# An antibody Fv against a phage tail family protein from Piscirickettsia salmonis

Target sequence: MPLSASFSHFRYARFKVILNRFDAQYTPELQELTCTFDVPETIYNVDNFPVSAAGSTYIFPEPMQQKVIVIATIQSGAAGDQVQVNKSLTQATVNIFDKDGTAKTGEVDLYIGGH

Starting Fv: VH: QVQLPESGPRLVKPSETLSLTCSVSGESVSDSVYEWTWIRQHPGKGLEWIGNIYYDGDTNYSPSLKTRLTISIDTSKNQFYLRLNSATAADTAVYYCARFKPAYIENRWIPISLSVWGQGTTVTVSS VL: DIVMTQSPLSLPVTPGEPASISCRSSQSLRVLGYLSLLDWYLQKPGQSPQLLIYLSSLRASGVPDRFSGSGSGTYFTLKISRVEAEDVGVYYCMQNYEYPPTFGQGTKVEIK

Co-folded model of the target and the binder:
């Protein structure tokens, strides 16, 4: 059972890697070690986010601390339409361009994650 | 590049109508999220918001000017307009068109900043 | 109407030194826990106003990072960490929390 927000206050962490052999023909090897800290993730969703030709901006309800991942999916458009996202810790701006690079209006489903 | 040049007569006689045009290029006045805005600056003084208009003709006016003020839009010409009836010397100012940039905040669109301004046009009201 | 009060109204500066301008609103402009509907504009001599800061603390595109905005609710500060000669002009705060949008009186920044 997780405690309150105080879980984010640890100063250091330690882990142990155990290499076991389950077959006598093999010696286990550590090929890659990745250390991942489990922190709360913030997610925002907006369906049918209207995008103007100059771009449309979503201001996050709370700022992200380190990382922002933005996924924008064009709702309806022509073949070759492209979406562009410019992001910061506080906002995401979405633009849509046609196959020739001309800015256009449209709608996207917007998914934003981060911590 | 978005540009908002203002145009219209630079001299207006008292009691006549002050009329200005903002010609928008680089984006469309039909965009539903933008507020197309008029702002003025009296000689040697600060900035005063006059009013705005949306693509569909919906307007908001400064309370001090609303009885004399009409703002209109022509999406086919990509222009919006300022009309101020019964001009007086107190209406002498530099007039700017500008555009509020919107942002999506708390599940609604909110105008947040005047990110694009015209160059301004001086209108003098005198005999 | 929301009254916006700037201080100082005149600010002589020496290039290379910091500068600070304050703005107070007659009511809270808070829209989110960390942002307020308060902008800062600079009008250089002979030019149209240009946006510096929006939502109290967010820097507009192309604005140098020597400009920063802070504050919340009813009290706001624009800081220039090292003033340059090109920073002269009149600085305005503006609220767009409710109609009509209103500006502060302006702060004239000039080289002494």
């Amino acid at each position: 059972m997780p405690l309150s927000a105080s879980f984010s206050h640890f100063r250091y962490a330690r882990f142990k890697v155990i290499l076991n052999r389950f077959d006598a023909q093999y010696t286990p090897e550590l090929q890659e070690l990745t250390c991942t800290f489990d922190v709360p993730e913030t997610i925002y969703n907006v369906d049918n986010f209207p995008v103007s030709a100059a771009g449309s901006t979503y201001i996050f309800p709370e700022p992200m601390q380190q990382k922002v991942i933005v996924i924008a999916t064009i709702q309806s458009g022509a073949a070759g339409d492209q979406v562009q996202v410019n992001k910061s810790l506080t906002q995401a701006t979405v633009n849509i361009f046609d196959k020739d690079g001309t800015a256009k209006t449209g709608e996207v489903d917007l998914y934003i994650g981060g911590h | 590049q978005v540009q908002l040049p203002e145009s219209g007569p630079r001299l207006v006689k008292p009691s006549e109508t002050l009329s200005l045009t903002c010609s928008v290029s680089g984006e469309s006045v039909s965009d539903s999220v933008y507020e197309w805005t008029w702002i003025r600056q009296h000689p040697g003084k600060g900035l005063e918001w006059i009013g705005n208009i949306y693509y569909d003709g919906d307007t908001n006016y400064s309370p001090s000017l609303k009885t004399r003020l009409t703002i209109s839009i022509d999406t086919s010409k990509n222009q919006f307009y300022l009309r101020l009836n019964s001009a007086t010397a107190a209406d002498t100012a530099v007039y700017y068109c500008a555009r509020f940039k919107p942002a999506y905040i708390e599940n609604r669109w909110i105008p947040i900043s005047l990110s694009v301004w015209g160059q301004g046009t001086t209108v003098t009201v005198s005999s | 109407d929301i009254v916006m009060t700037q201080s100082p109204l005149s600010l002589p500066v020496t290039p290379g030194e910091p500068a600070s301008i304050s703005c107070r609103s007659s009511q809270s402009l808070r829209v989110l826990g960390y942002l307020s509907l308060l902008d800062w504009y600079l009008q250089k001599p002979g030019q149209s106003p240009q946006l510096l800061i929006y939502l109290s603390s967010l820097r507009a595109s192309g604005v140098p990072d020597r400009f920063s905005g802070s504050g919340s609710g009813t009290y706001f500060t624009l800081k220039i960490s090292r003033v340059e000669a090109e920073d002269v002009g009149v600085y305005y705060c503006m609220q767009n929390y409710e109609y009509p949008p209103t500006f502060g009186q302006g702060t004239k920044v000039e080289i002494k």

The site combined target strands carrying Val46, Phe49, Pro50, Thr57, Tyr58, Ile59 and Gln91 with loops at Ser52–Gly55, Phe60–Pro63 and Thr90. In the starting model, CDR-H3 lay along the strands, flanked by CDR-H1 at Ser52 and CDR-L1 around Pro61. Binder residues are marked VH or VL, all others belong to the target, and numbering is sequential along each chain. All structures and effects on binding were computed, not measured.

## VH Tyr34Phe, VH Tyr104Phe and VL Tyr54Phe

The first variant had phenylalanine in place of three tyrosines. VH Tyr34 had hydrogen-bonded to Ser52 and VL Tyr54 to Gln91, while VH Tyr104 had rested against Val46, Phe49 and Tyr58 and paired its backbone with Thr57 and Ile59. The combination was predicted to be damaging, and the starting design was kept. No reliable pose emerged, so the cost could not be traced to any one lost hydroxyl.

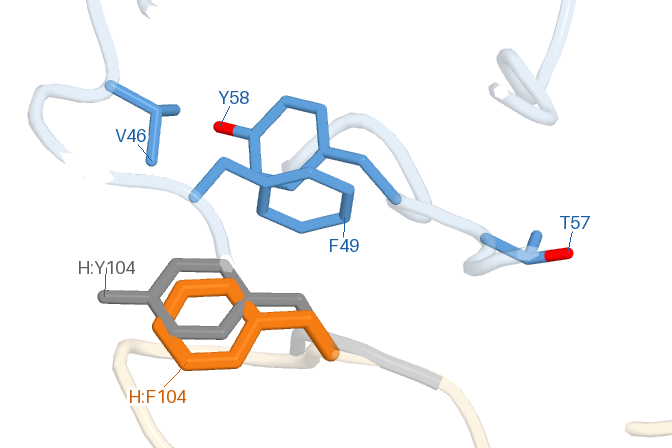
VH Tyr104Phe is shown with the old side chain gray, the new one orange, and target Val46, Phe49, Thr57 and Tyr58 blue. The close-ups each come from a single predicted structure, whose polar contacts are dashed; only those that persist from model to model count as bonds in the text.

## VH Tyr34Pro, VH Tyr104Trp and VL Leu35Gly

The same two VH contact residues changed again, with proline in place of VH Tyr34 and tryptophan in place of VH Tyr104, alongside glycine in place of VL Leu35, which had grazed Ile59. This set was also predicted to be damaging relative to the start. Its pose was uncertain, leaving altered loop shape or crowding by tryptophan as conjectures.

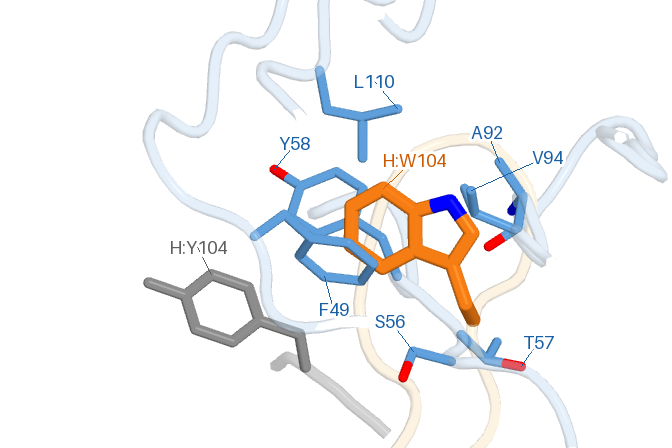
VH Tyr104Trp is overlaid on the earlier pose, near target residues including Phe49, Ser56, Thr57 and Tyr58.

## VH Pro102Leu

Leucine was put in place of VH Pro102, a CDR-H3 residue that had only brushed Thr57. Predicted to be strongly advantageous, this variant became the best design so far. The leucine made no lasting target contact. However, VH Asp31 traded its packing against Ser52 for a hydrogen bond to the Ala54 backbone, VH Val33 met Ser52, and VL Tyr34 reached Pro61. Removing proline's backbone constraint may have let the Fv settle more favorably.

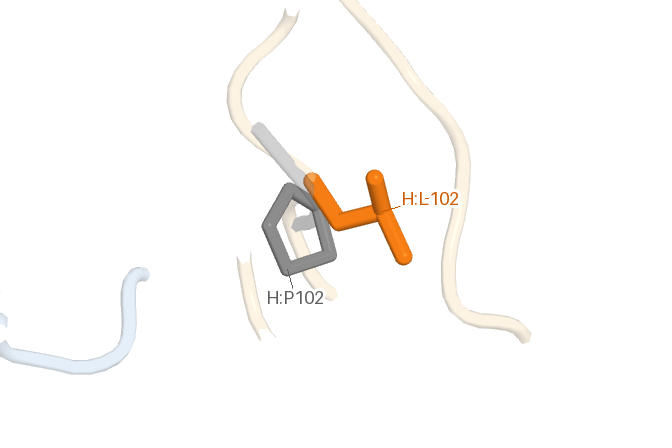
VH Pro102Leu is shown with no target residue near enough to draw.

## VH Ile110Val, VH Leu114Ile and VL Pro101Phe

Next came valine in place of VH Ile110 and isoleucine in place of VH Leu114, both in CDR-H3, with phenylalanine in place of VL Pro101 in CDR-L3. None of the old residues had consistently touched the target. Together the mutations were predicted to be advantageous, and they joined VH Leu102 in the best design so far. The new side chains also stayed off the target, but VH Lys101 gained a hydrogen bond to Thr57 and VH Asp31 settled against Ala54. The benefit was probably indirect and could not be assigned to one mutation.

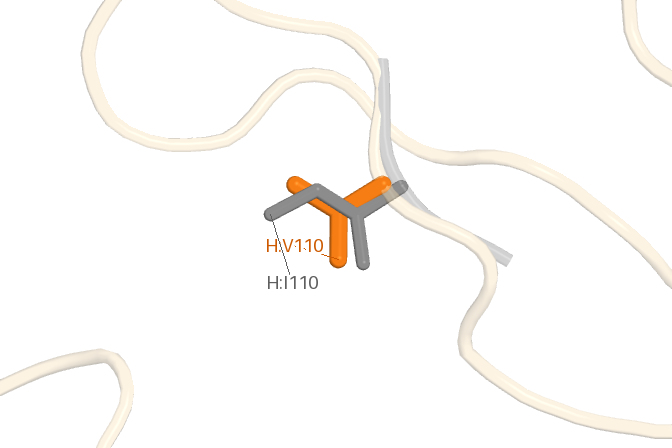
VH Ile110Val is shown without target residues, none being close.

## VL Leu32Phe

In CDR-L1, phenylalanine was tried in place of VL Leu32, which had leaned on Pro61. Against the best design so far, it was predicted to be severely damaging. The ring still met Pro61, but VL Tyr34 lost contact with Thr90, suggesting that the extra bulk disturbed its neighbor.

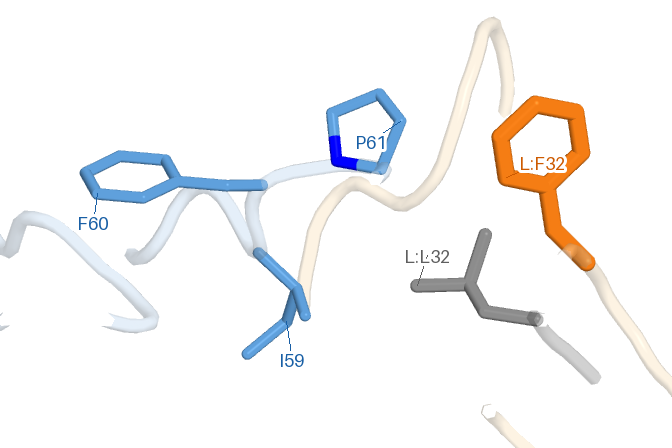
VL Leu32Phe appears beside target Ile59, Phe60 and Pro61.

## VH Lys101Leu, VL Tyr34His and VL Tyr54Leu

This variant carried leucine in place of both VH Lys101 and framework residue VL Tyr54, the hydrogen-bond partners of Thr57 and Gln91. It also had histidine in place of VL Tyr34, which had bonded to the Phe60 backbone and covered Pro61, Glu62, Pro63 and Thr90. The set was predicted to be highly damaging and was dropped. Both leucines were out of contact, and histidine kept only Glu62 and Pro63. Losing three hydrogen bonds probably contributed.

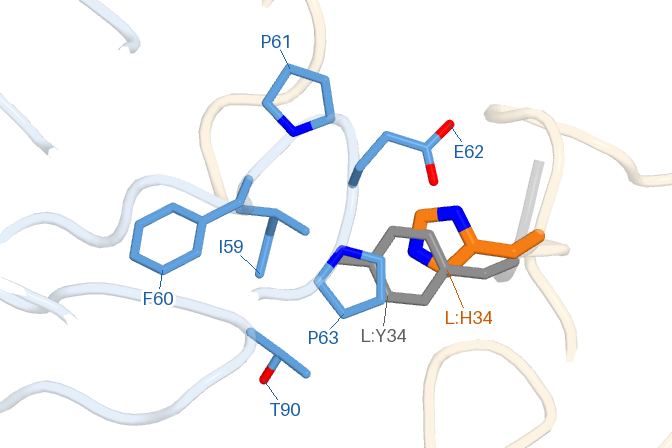
VL Tyr34His is drawn with target Ile59 through Pro63 and Thr90.

## VH Asp31Phe

Phenylalanine stood in place of VH Asp31, which had hydrogen-bonded to Ser52 and the backbone of Ala53 and Ala54. The predicted effect was damaging. The ring lay against both alanines but formed no hydrogen bonds, implying that this loop favored a polar partner.

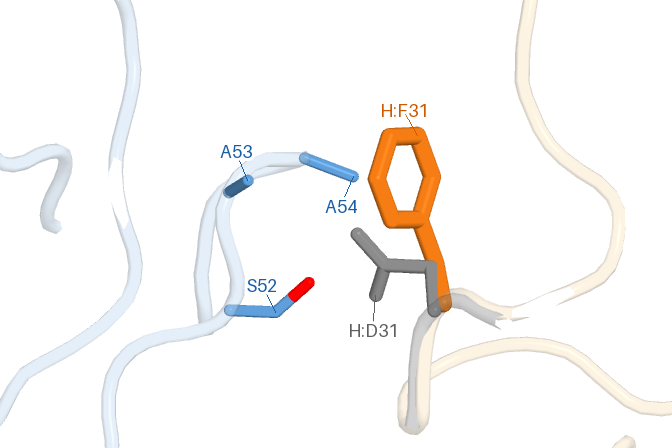
VH Asp31Phe is shown near target Ser52, Ala53 and Ala54.

## VH Lys101Arg

Arginine went in place of VH Lys101, the partner of Thr57. It was predicted to be tolerated, with no clear gain, so lysine stayed. Arginine preserved the hydrogen bond, plausibly as another long donor, although VH Asp31 lost its bond to Ala53 and VH Tyr104 its contact with Val46.

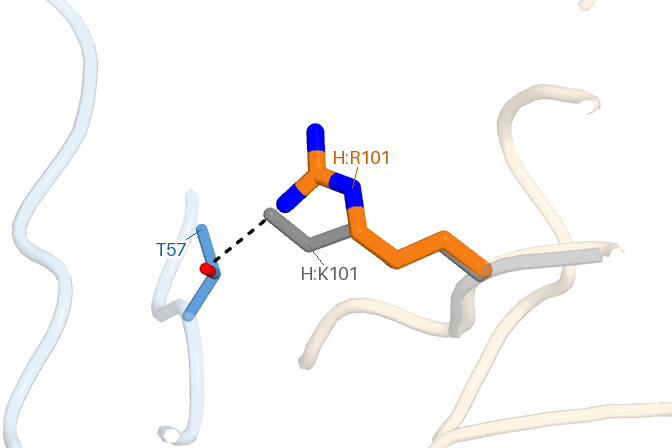
VH Lys101Arg appears next to target Thr57.

## VH Lys101Ser, VL Leu35Val and VL Leu58Ile

Serine in place of VH Lys101 was combined with valine in place of VL Leu35 and isoleucine in place of VL Leu58. The originals had respectively bonded to Thr57, grazed Ile59 and rested on Thr90. This variant was predicted to be very damaging. Serine, probably too short, lost Thr57; valine still grazed Ile59; and isoleucine left Thr90, merely brushing Gln91. VH Asp31 also lost its hold on Ser52 and Ala54, so the cost may have been spread across both chains.

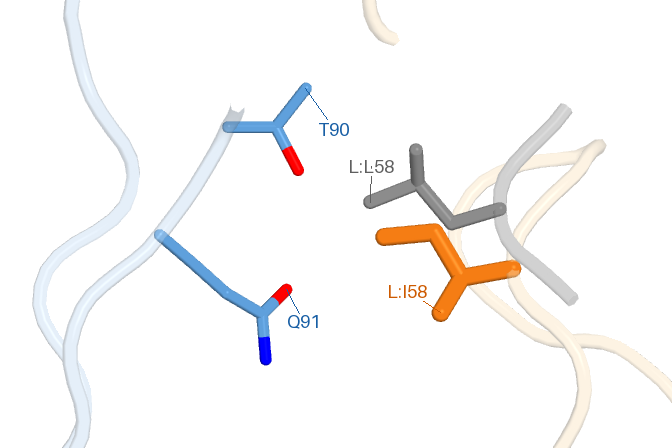
VL Leu58Ile is drawn with target Thr90 and Gln91.

## VL Tyr34Ser

Serine was introduced in place of VL Tyr34, which had spanned the Phe60–Pro63 loop and Thr90. This single mutation was predicted to be severely damaging. Serine made no stable contact, presumably because its hydroxyl could not reach the Phe60 backbone and no ring remained to cover the prolines.

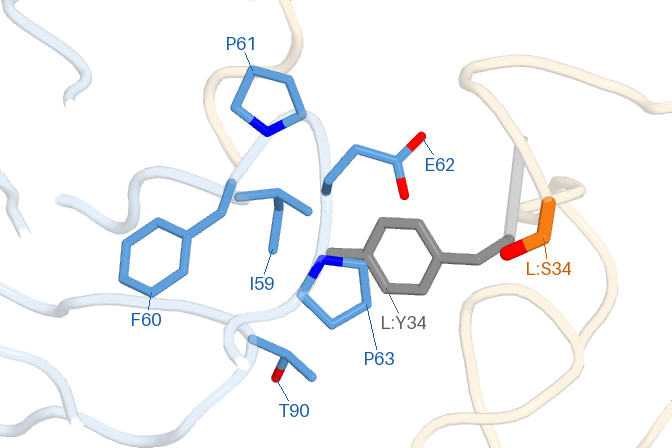
VL Tyr34Ser is shown with target Ile59 through Pro63 and Thr90.

## VH Tyr104Ala

Alanine came in place of VH Tyr104, whose ring had met Val46, Phe49 and Tyr58. The truncation was predicted to be damaging. Alanine lost Val46 but retained the other two contacts and the backbone bonds to Thr57 and Ile59. That strand-like pairing, which needs no side chain, may have limited the harm.

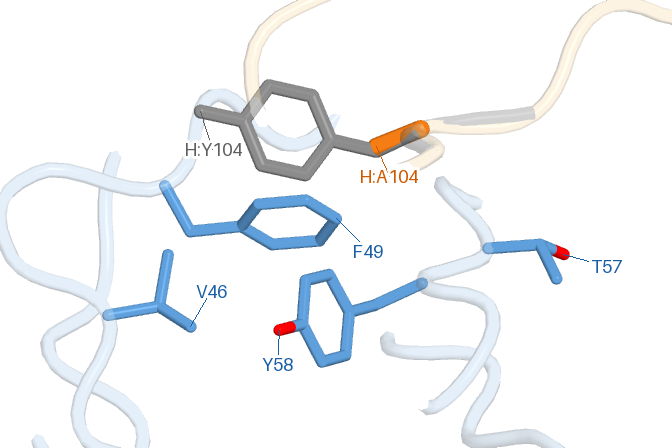
VH Tyr104Ala appears among target Val46, Phe49, Thr57 and Tyr58.

## VH Trp109Ser

Another variant had serine in place of VH Trp109, which had lain over Phe49 and Pro50. It too was predicted to be damaging. Serine lost both contacts, and VH Tyr104 exchanged Val46 for Pro50, apparently without making up for the indole's broad nonpolar surface.

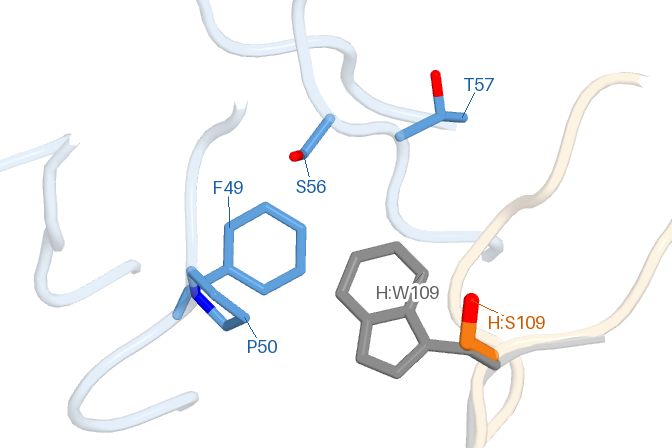
VH Trp109Ser is drawn beside target Phe49, Pro50, Ser56 and Thr57.

## VH Val33Leu, VH Tyr34Phe and VL Tyr34Gln

Leucine in place of VH Val33 and phenylalanine in place of VH Tyr34 altered residues that now touched Ser52 and Ala54, respectively. Glutamine in place of VL Tyr34 altered the partner of the Phe60–Pro63 loop. The trio was predicted to be strongly damaging. Both VH replacements kept their contacts, but glutamine disengaged and VH Asp31 lost Ala53 and Ala54. Given the serine result at VL position 34, the missing ring was a likely contributor.

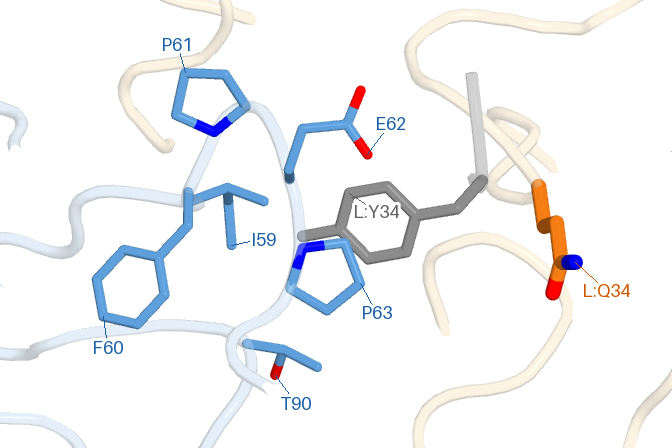
VL Tyr34Gln appears with target Ile59 through Pro63 and Thr90.

## VH Val33Gln, VL Tyr54Glu and VL Leu58Gln

Glutamine was put in place of VH Val33 and VL Leu58, which had touched Ser52 and Thr90, and glutamate in place of VL Tyr54, the partner of Gln91. The predicted result was highly damaging. The glutamines hydrogen-bonded to the Gly55 backbone and Thr90, respectively, but glutamate lost Gln91. VH contacts with Val46, Ala53 and Thr57 also disappeared, and these losses seemed to outweigh the new bonds.

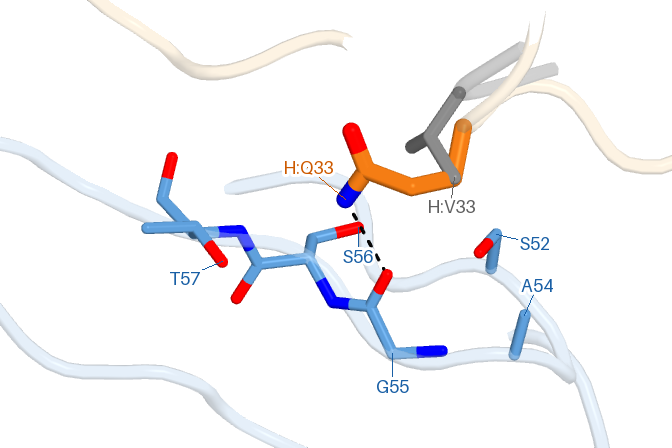
VH Val33Gln is shown near target Ser52 and Ala54 through Thr57.

## VH Tyr34Phe

Phenylalanine was tested alone in place of VH Tyr34, which had rested on Ala54. The mutation was predicted to be essentially neutral and was not adopted. The ring kept that contact, suggesting that the hydroxyl was dispensable in this background, where it no longer bonded to Ser52.

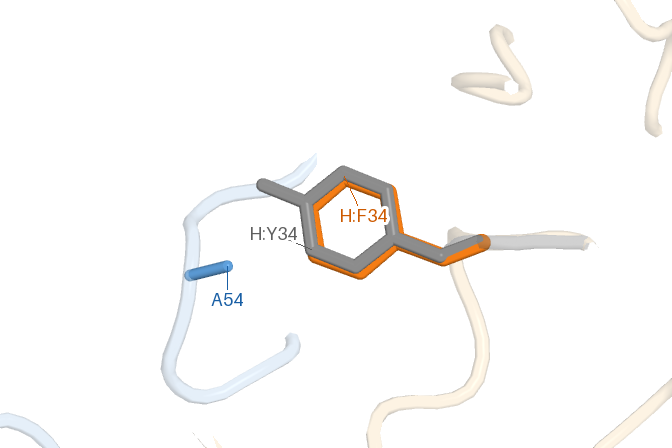
VH Tyr34Phe is drawn beside target Ala54.

## The final design and the target's preferences

The best design overall carried VH Pro102Leu, VH Ile110Val, VH Leu114Ile and VL Pro101Phe. Its interface was confidently modelled and predicted to be far better than the starting one.

Final Fv: VH: QVQLPESGPRLVKPSETLSLTCSVSGESVSDSVYEWTWIRQHPGKGLEWIGNIYYDGDTNYSPSLKTRLTISIDTSKNQFYLRLNSATAADTAVYYCARFKLAYIENRWVPISISVWGQGTTVTVSS VL: DIVMTQSPLSLPVTPGEPASISCRSSQSLRVLGYLSLLDWYLQKPGQSPQLLIYLSSLRASGVPDRFSGSGSGTYFTLKISRVEAEDVGVYYCMQNYEYPFTFGQGTKVEIK

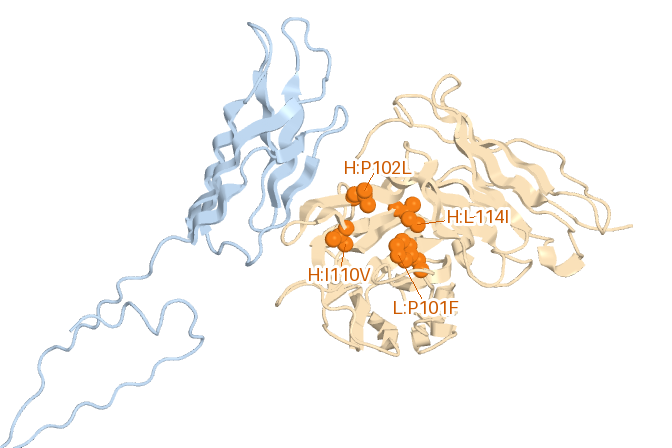
The final complex is shown with the target pale blue, the binder pale orange and the mutated side chains as orange spheres.

The predictions favored a CDR-H3 paired with the backbone of Thr57 and Ile59, with large aromatics at VH 104 and 109 covering the patch around Phe49. On one flank they favored tyrosine at VL 34, beside leucine rather than phenylalanine at VL 32. On the other, they preferred hydrogen-bonding aspartate at VH 31 and accepted tyrosine or phenylalanine at VH 34. Lysine or arginine at VH 101 served Thr57, although the need for that bond, like the value of VL Tyr54 and VL Leu58, rested on combined mutations.

The predicted gains came from loop positions without lasting target contact, most clearly leucine at VH 102. The predictions argued against shrinking the contacting aromatics, adding bulk beside Pro61, or exchanging the hydrogen bonds at Ser52–Ala54 for nonpolar contact.